Designing an antibody Fv against a CopG family regulator

The starting design is an antibody Fv that sits over a loop of its target, a CopG family transcriptional regulator from Alphaproteobacteria. All structures and effects described here are predictions from a model, untested by experiment.

Target sequence: MAKKPTTRTETVFYDVVYEDGSQRSNRRVAAALLEGLDGGEDAVKADIARQDREISEKSGMPPLAIKALKRSGKK

Starting design: VH: QVQLVQSGAEVKKPGASVKVSCKASGYTFLDYDMHWVRQAPGQRPEWMGWIDVDVGKAKYSQKFQDRVNLTRDTSASTVFMELINLRFEDTAIYYCIRAGKPLPWGQGTLVTVSS VL: EIVLTQSPLSLPVTLGQPASISCRSSQDLRDPVGINRLNWFQQRPGQSPRRLIYKASNRDSGVPDRFSGSGSGTDFTLRISRVEAEDIGVYYCMQDVQLPFTFGQGTRLEIK

Predicted starting complex, target first:
């Protein structure tokens, strides 16, 4: 019986540099976002921006624009 | 300017294997994954598999799982697709594709399987 | 695996007129964060495919704005607002939400 393909359950982590120069490390995203043909960066950026928006709503601070992404643990 | 340059056309007999190379330039090789797609004459494209070039881990379409192997040589910025036990229906153009925006394609490698 | 069904399979159009191509999926194409993972490709005669649209509605770099994508879930549409001669070719939808990634059967756009 073939398994039904589903979204990957693994997670990966990204380090983020914001336009103001601040940084956050180990931001968690679903690994399935990396498998698509759009390269993962747009999807990862969108997911991190969504997470930042949720944080911003709770804290009342405006979210920062993302300047750069790097997968955590890469040199 | 991102470039993906593939190895040349191949003619193979049934039962043989082929290894197509895809040399990348113009970007940071380890930052972007590589996909492989083939297209038989007059047919829709068919996705074969994907490799995380940083880690070297690959995933494959179930159809090809037992016959395809994706590898890379990070020092040469090159990905390889090997297909074994070739059949006549494996005659197709094979493409490497770097994930991302834009979505660059290699120029294609015609693999012809004939007796 | 996810089946994509395109309609029409052959689309004769007059230059300067609009064209629409439909893609229907056997399963919902939204990923875990709600993004529709539907792509549109153009294949001109004798060339490799070229991505036009990703995530259902985003134009890829260098794609003219006469191309647009819409839809969500299982029903998607590619529109060309004014067909030009260089638009002749085959158009494929493609999903990248679930392995194995799959293509539609293609729509051949021809000038009548």
């Amino acid at each position: 019986m073939a398994k039904k393909p589903t979204t990957r359950t693994e997670t990966v982590f990204y380090d983020v540099v914001y336009e103001d120069g601040s940084q956050r490390s180990n931001r968690r995203v679903a690994a399935a976002l990396l498998e698509g043909l759009d390269g993962g960066e747009d999807a990862v950026k969108a997911d991190i921006a969504r997470q930042d928006r949720e944080i911003s709503e709770k804290s009342g601070m405006p979210p920062l624009a993302i300047k750069a992404l790097k997968r955590s643990g890469k040199k | 300017q991102v470039q993906l340059v593939q190895s040349g056309a191949e003619v193979k007999k049934p039962g043989a294997s082929v290894k197509v190379s895809c040399k990348a330039s113009g970007y940071t090789f380890l930052d972007y994954d590589m996909h492989w797609v083939r297209q038989a004459p007059g047919q829709r494209p068919e996705w074969m598999g994907w490799i995380d070039v940083d880690v070297g881990k690959a995933k494959y379409s179930q159809k090809f799982q037992d016959r395809v192997n994706l590898t890379r040589d990070t020092s040469a910025s090159t990905v390889f697709m090997e297909l074994i036990n070739l059949r006549f229906e494996d005659t197709a153009i094979y493409y490497c594709i770097r994930a991302g925006k834009p979505l660059p394609w290699g120029q294609g490698t015609l693999v012809t399987v004939s007796s | 695996e996810i089946v994509l069904t395109q309609s029409p399979l052959s689309l004769p159009v007059t230059l300067g007129q609009p064209a629409s191509i439909s893609c229907r999926s056997s399963q919902d194409l939204r990923d875990p964060v709600g993004i529709n993972r539907l792509n549109w490709f153009q294949q001109r005669p004798g060339q490799s495919p070229r991505r036009l649209i990703y995530k259902a509605s985003n134009r890829d770099s260098g794609v003219p704005d006469r191309f647009s994508g819409s839809g969500s879930g299982t029903d998607f549409t590619l529109r060309i607002s004014r067909v030009e001669a260089e638009d002749i070719g085959v158009y494929y939808c493609m999903q990248d939400v679930q392995l194995p990634f799959t293509f539609g059967q293609g729509t051949r756009l021809e000038i009548k």

HC and LC mark heavy- and light-chain residues, and unmarked residues are the target's. Numbering is sequential along each chain rather than following an antibody scheme.

The target's Leu37 rests among HC His35, HC Ala99, HC Leu103, LC Phe41 and LC Met94, and hydrogen-bonds through its backbone to HC Gly100 and LC Asp96. Around it, salt bridges join HC Lys59 to Glu35, LC Arg37 to Asp38, and HC Asp52 to Arg71. This is the first working design, and each step is compared with the working design of the moment.

1. What comes of serine in place of HC Ala99 and histidine in place of LC Phe101? The pair is predicted to boost binding and is kept. In CDR-L3, histidine still lies against Gly36 and adds a hydrogen bond to the Glu35 backbone, which phenylalanine cannot make. In CDR-H3, serine only grazes Leu37, where alanine packed. The new bond may explain the gain, though neither substitution is tested alone.

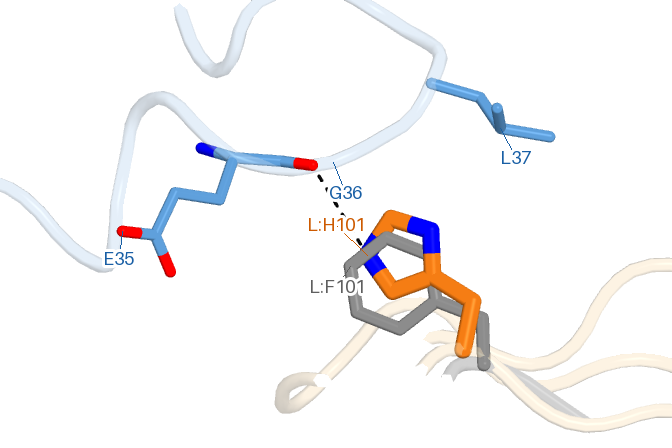
Histidine in place of LC Phe101 near Glu35, Gly36 and Leu37, with the old side chain gray, the new one orange and target residues blue. In every panel, a dashed line is a polar contact in that particular model; the text counts only contacts that most of the models share.

2. What about aspartates in place of HC Ser99 and HC Gly100, with methionine in place of LC Leu99? The modelled interaction is about unchanged, so the working design stays. HC Asp99 packs against Leu37, and HC Asp100 keeps the backbone bond but brings negative charge close to Asp38. Methionine meets Glu35 as leucine did. New contacts, including a salt bridge from HC Asp52 to Lys74, may offset the repulsion.

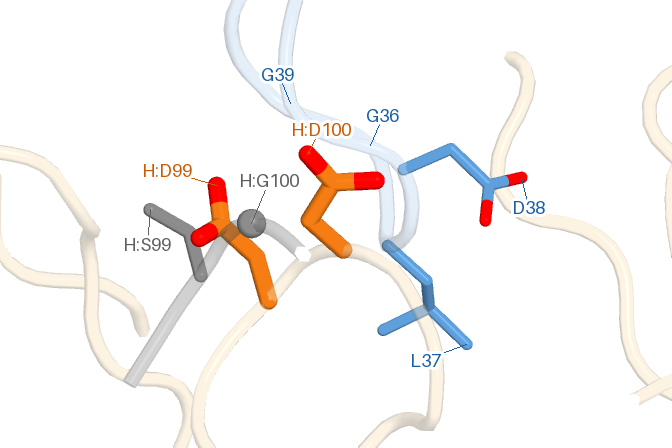
Aspartates in place of HC Ser99 and HC Gly100, beside Gly36, Leu37, Asp38 and Gly39.

3. How does the design fare with histidine in place of HC Asp31, valine in place of HC Asp52 and asparagine in place of HC Ser99? The modelled interaction gets stronger, and all three carry forward. The pose shifts, and the CDR-H1 histidine hydrogen-bonds to the Arg71 backbone and lies against Arg71 and Ser72, whereas aspartate only brushed Lys74. Valine trades the Arg71 salt bridge for contact with Ala31, but HC Asp33 takes over that bridge. Asparagine fits against Leu37 and Gly39.

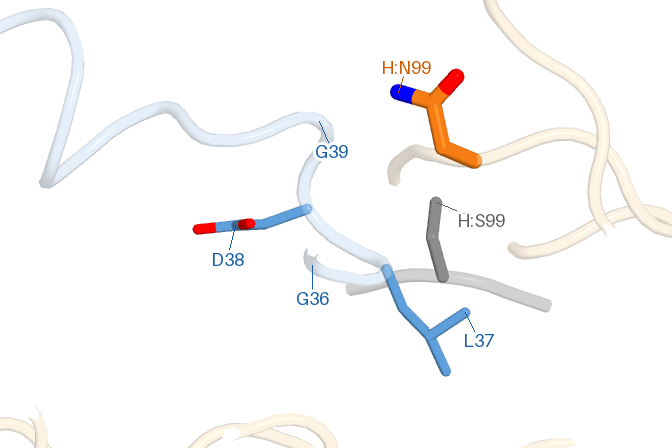
Asparagine in place of HC Ser99, with target residues Gly36 to Gly39.

4. What happens with aspartate in place of HC Val52 and leucine in place of LC Val33? Predicted binding diminishes, and neither is kept. Aspartate regains its bridge to Arg71, and the longer CDR-L1 side chain reaches the target's Leu33 and Asp47. But the pose moves, and HC His31 loses its backbone bond and packing around Arg71, perhaps a greater cost than the bridge repays.

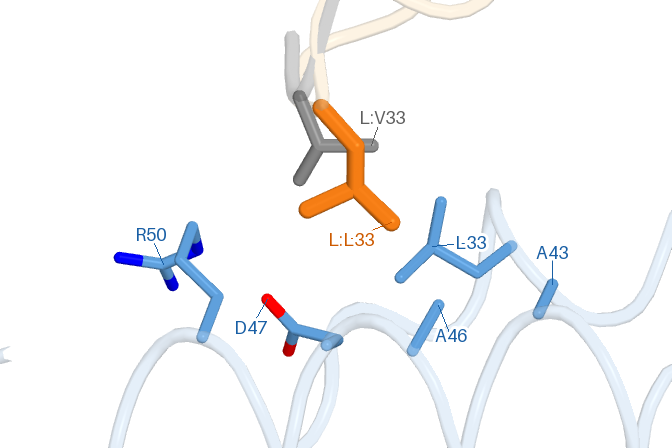
Leucine in place of LC Val33 near the target's Leu33, Ala46 and Asp47, with the old binder overlaid on the new pose.

5. What follows from glutamate in place of HC Asp54 and arginine in place of LC Lys55? The modelled interaction gets much weaker, and both are dropped. Glutamate gains a bridge to Arg71 and a bond to the Lys74 backbone. In CDR-L2, however, lysine paired with Asp38, Glu41 and Asp42, while arginine holds only Asp42. Its broad, flat tip may fit this acidic cluster less well.

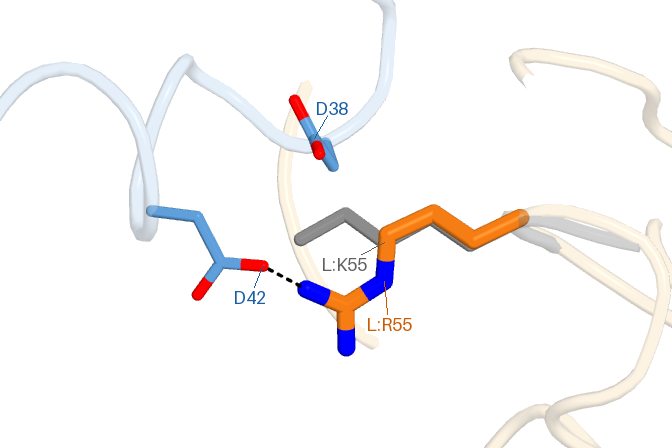
Arginine in place of LC Lys55 beside Asp38 and Asp42, with the old binder overlaid on the new pose.

6. And arginine in place of HC Lys57, serine in place of HC Asn99 and leucine in place of LC Val33? This set is predicted to boost binding and becomes the working design. In CDR-H2, lysine simply leaned on Glu10, whereas arginine forms a salt bridge with it and stretches along Thr9, Ala31 and Ala32. Leucine settles against helix residues Asp42 and Ala46, which valine hardly reached. Serine eases off Leu37 and Gly39. Leucine's presence in step 4 too makes the aspartate the likelier cause of that loss.

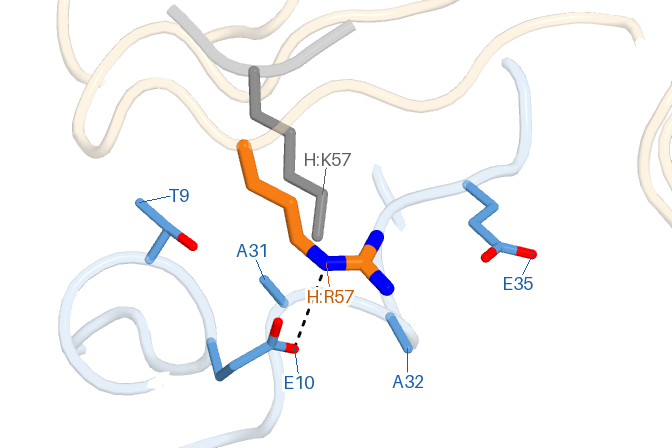
Arginine in place of HC Lys57, among Thr9, Glu10, Ala31, Ala32 and Glu35.

7. What is the effect of arginine in place of HC His35, asparagine in place of HC Trp50 and tyrosine in place of LC Leu99? Predicted binding diminishes sharply, so the set is discarded. Tryptophan covered Leu34 and Glu35 and bonded to the Leu34 backbone, but the small asparagine makes no lasting contact. Tyrosine still meets Glu35, and arginine still meets Leu37, though a charge probably sits poorly against leucine. LC His101 also loses its bond to Glu35.

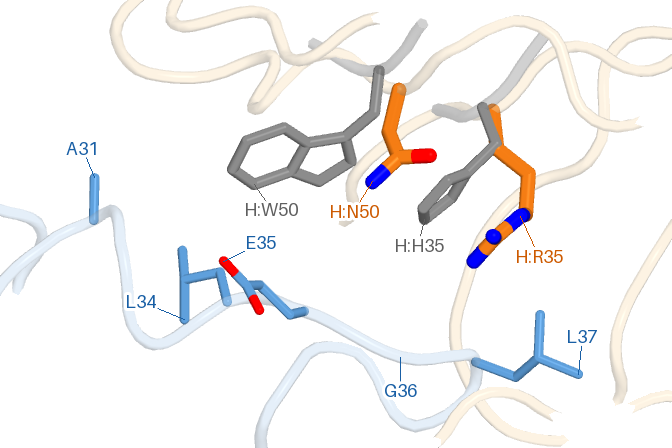
Arginine in place of HC His35 and asparagine in place of HC Trp50, near Ala31 and Leu34 to Leu37.

8. How do valine in place of HC Gly100 and asparagine in place of LC Arg37 turn out? The modelled interaction gets weaker, and the working design stands. Valine preserves the backbone bond to Leu37 and adds contact with Asp38. The short, neutral asparagine gives up arginine's bridges to Asp38 and Asp42, which seems the main cost, even though LC Arg51 picks up Asp38.

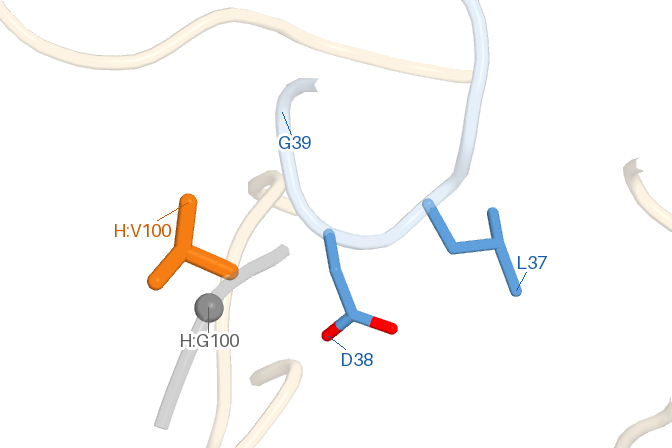
Valine in place of HC Gly100, next to Leu37, Asp38 and Gly39.

9. What about threonine in place of HC Ser99, leucine in place of LC Lys55 and tryptophan in place of LC Leu99? Together they are predicted to diminish binding greatly, and none is retained. Threonine lies closer against Leu37 and Gly39, and tryptophan keeps the Glu35 contact. Leucine cannot replace lysine's bridges to Glu41 and Asp42, and LC Arg37 lets go of Asp42 too. Extra packing apparently does not make up for lost charge pairing.

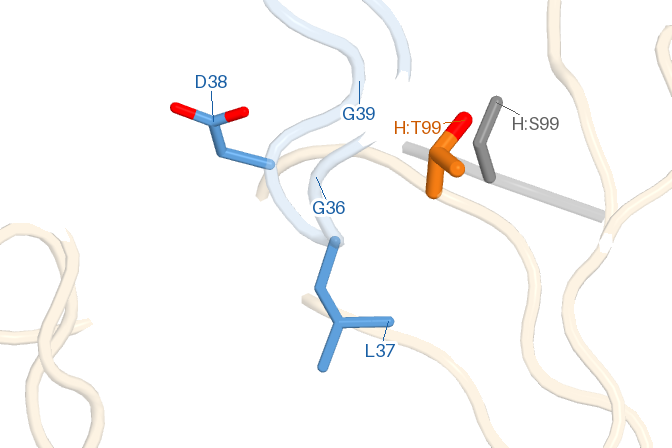
Threonine in place of HC Ser99, alongside target residues Gly36 to Gly39.

10. What results from serine in place of HC Gly56, glutamine in place of HC Ser99 and lysine in place of LC Arg37? The modelled interaction becomes far weaker, and these are set aside. HC position 56 stays clear of the target, and glutamine rests on Gly39. Lysine keeps the positive charge yet loses the bridges to Asp38 and Asp42, suggesting that arginine's reach and shape matter. The pose shifts, breaking the backbone bonds made by HC His31 and HC Trp50.

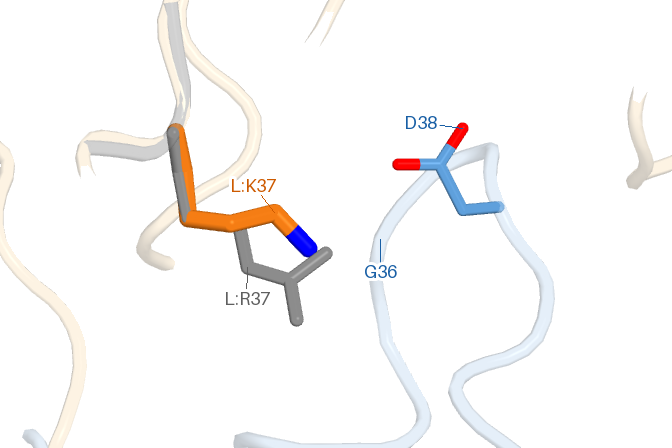
Lysine in place of LC Arg37 near Gly36 and Asp38, with the old binder overlaid on the new pose.

11. What do glutamate in place of HC Val55 and glycine in place of HC Ser99 do? They diminish predicted binding steeply and are not adopted. Glutamate leaves valine's spot against Thr9 and Val12 to pair with Arg71, while glycine only skims the loop. Again the pose moves, and HC His31 and HC Trp50 lose their bonds. Another acid drawn toward Arg71 may pull the antibody out of position.

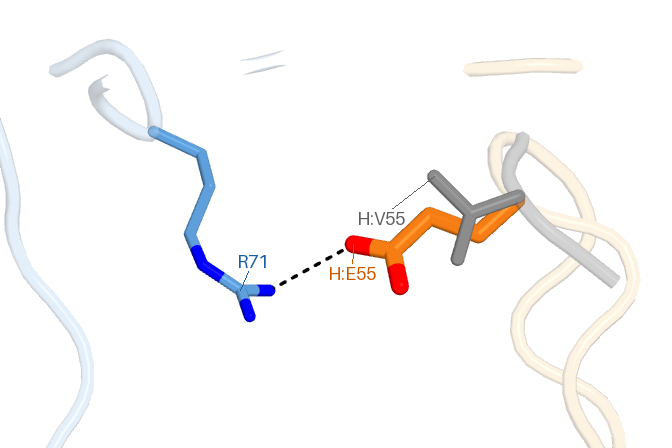
Glutamate in place of HC Val55 beside Arg71, with the old binder overlaid on the new pose.

12. What happens with tyrosine in place of HC Trp50 and serine in place of LC Asp96? The modelled interaction weakens, so neither stays. Tyrosine hydrogen-bonds to Glu35 but abandons Leu34. Serine replaces a like-charge pairing with a hydrogen bond to Asp38, yet gives up aspartate's bond to the Leu37 backbone and its fit against Gly36 and Leu37. Gripping the backbone may be worth more than relieving the repulsion.

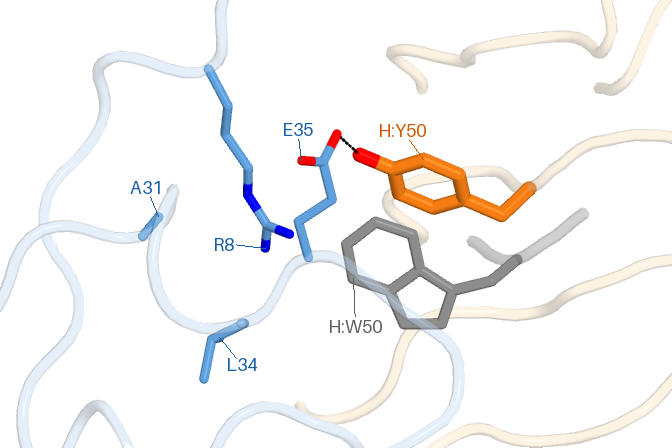
Tyrosine in place of HC Trp50, with Arg8, Ala31, Leu34 and Glu35.

13. How about tyrosine in place of HC Ser99, phenylalanine in place of LC Leu33 and tyrosine in place of LC Arg37? These are predicted to diminish binding heavily and go no further. HC Tyr99 presses on Gly36 and Leu37 while HC His35 loses Leu37, which suggests crowding. Phenylalanine only grazes Ala46, where leucine packed, and LC Tyr37 cannot form arginine's salt bridges.

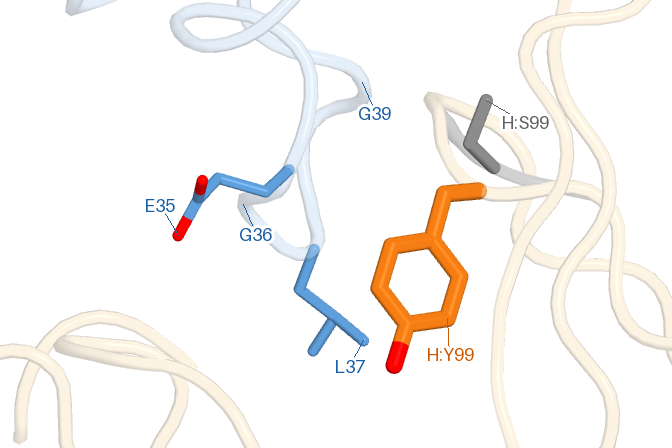
Tyrosine in place of HC Ser99, near Glu35, Gly36, Leu37 and Gly39.

14. What comes of isoleucine in place of HC Val55 and serine in place of HC Arg57? The modelled interaction gets stronger, and both enter the working design. Isoleucine lies against Glu10 instead of Thr9 and Val12. Serine hydrogen-bonds to Glu10, giving up arginine's salt bridge and broad packing, and HC Trp50 loses its bond to Leu34. These contacts do not readily explain the gain.

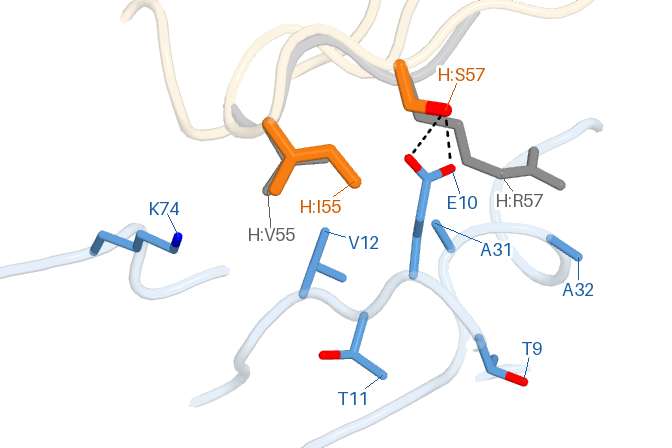
Isoleucine in place of HC Val55 and serine in place of HC Arg57, near Thr9 to Val12, Ala31 and Ala32.

15. What follows from aspartate in place of HC Val52 and lysine in place of LC Arg37? Predicted binding diminishes markedly, and the pair is dropped. Aspartate bridges to Arg71, but in the shifted pose HC Asp33 loses that partner and HC His31 loses its hold on the Arg71 backbone. Lysine again fails to bridge to Asp38 or Asp42. The pattern echoes steps 4 and 10.

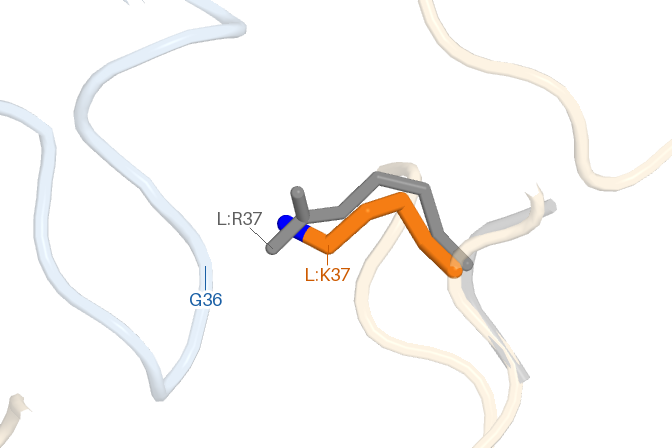
Lysine in place of LC Arg37 near Gly36, with the old binder overlaid on the new pose.

The best design overall comes from step 14. It is predicted to bind far more strongly than the start, with a confidently modelled interface, and differs by HC His31, HC Val52, HC Ile55, HC Ser57, HC Ser99, LC Leu33 and LC His101.

Final design: VH: QVQLVQSGAEVKKPGASVKVSCKASGYTFLHYDMHWVRQAPGQRPEWMGWIVVDIGSAKYSQKFQDRVNLTRDTSASTVFMELINLRFEDTAIYYCIRSGKPLPWGQGTLVTVSS VL: EIVLTQSPLSLPVTLGQPASISCRSSQDLRDPLGINRLNWFQQRPGQSPRRLIYKASNRDSGVPDRFSGSGSGTDFTLRISRVEAEDIGVYYCMQDVQLPHTFGQGTRLEIK

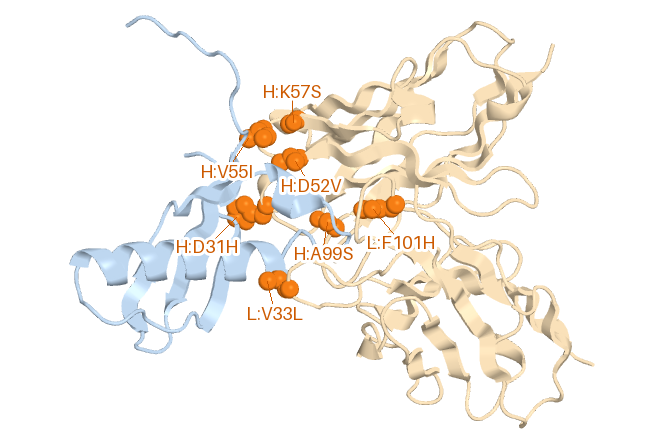
The whole final complex, with the target pale blue, the binder pale orange and side chains that differ from the start as orange spheres.

Because substitutions come in groups, single-position lessons are inferences. At the center, the predictions favor enclosing Leu37 with HC His35, HC Leu103 and LC Met94, with a modest side chain such as serine at HC position 99. HC Gly100, LC Asp96 and LC His101 hydrogen-bond to the backbone of Leu37 or Glu35, while the large ring of HC Trp50 covers Leu34 and Glu35, and HC Lys59 pairs with Glu35.

On one flank, they favor positive charges facing Asp38, Glu41 and Asp42, specifically LC Arg37 and LC Lys55, with LC Leu33 against the helix. On the other, they favor HC His31 and HC Asp33 at Arg71, nonpolar side chains at HC positions 52 and 55, and a small hydrogen-bonding serine at HC position 57 facing Glu10.

The predictions argue against extra acids reaching for Arg71, bulk at HC position 99, a smaller side chain at HC position 50, and any of the tried replacements for LC Arg37 or LC Lys55, even those that keep the charge.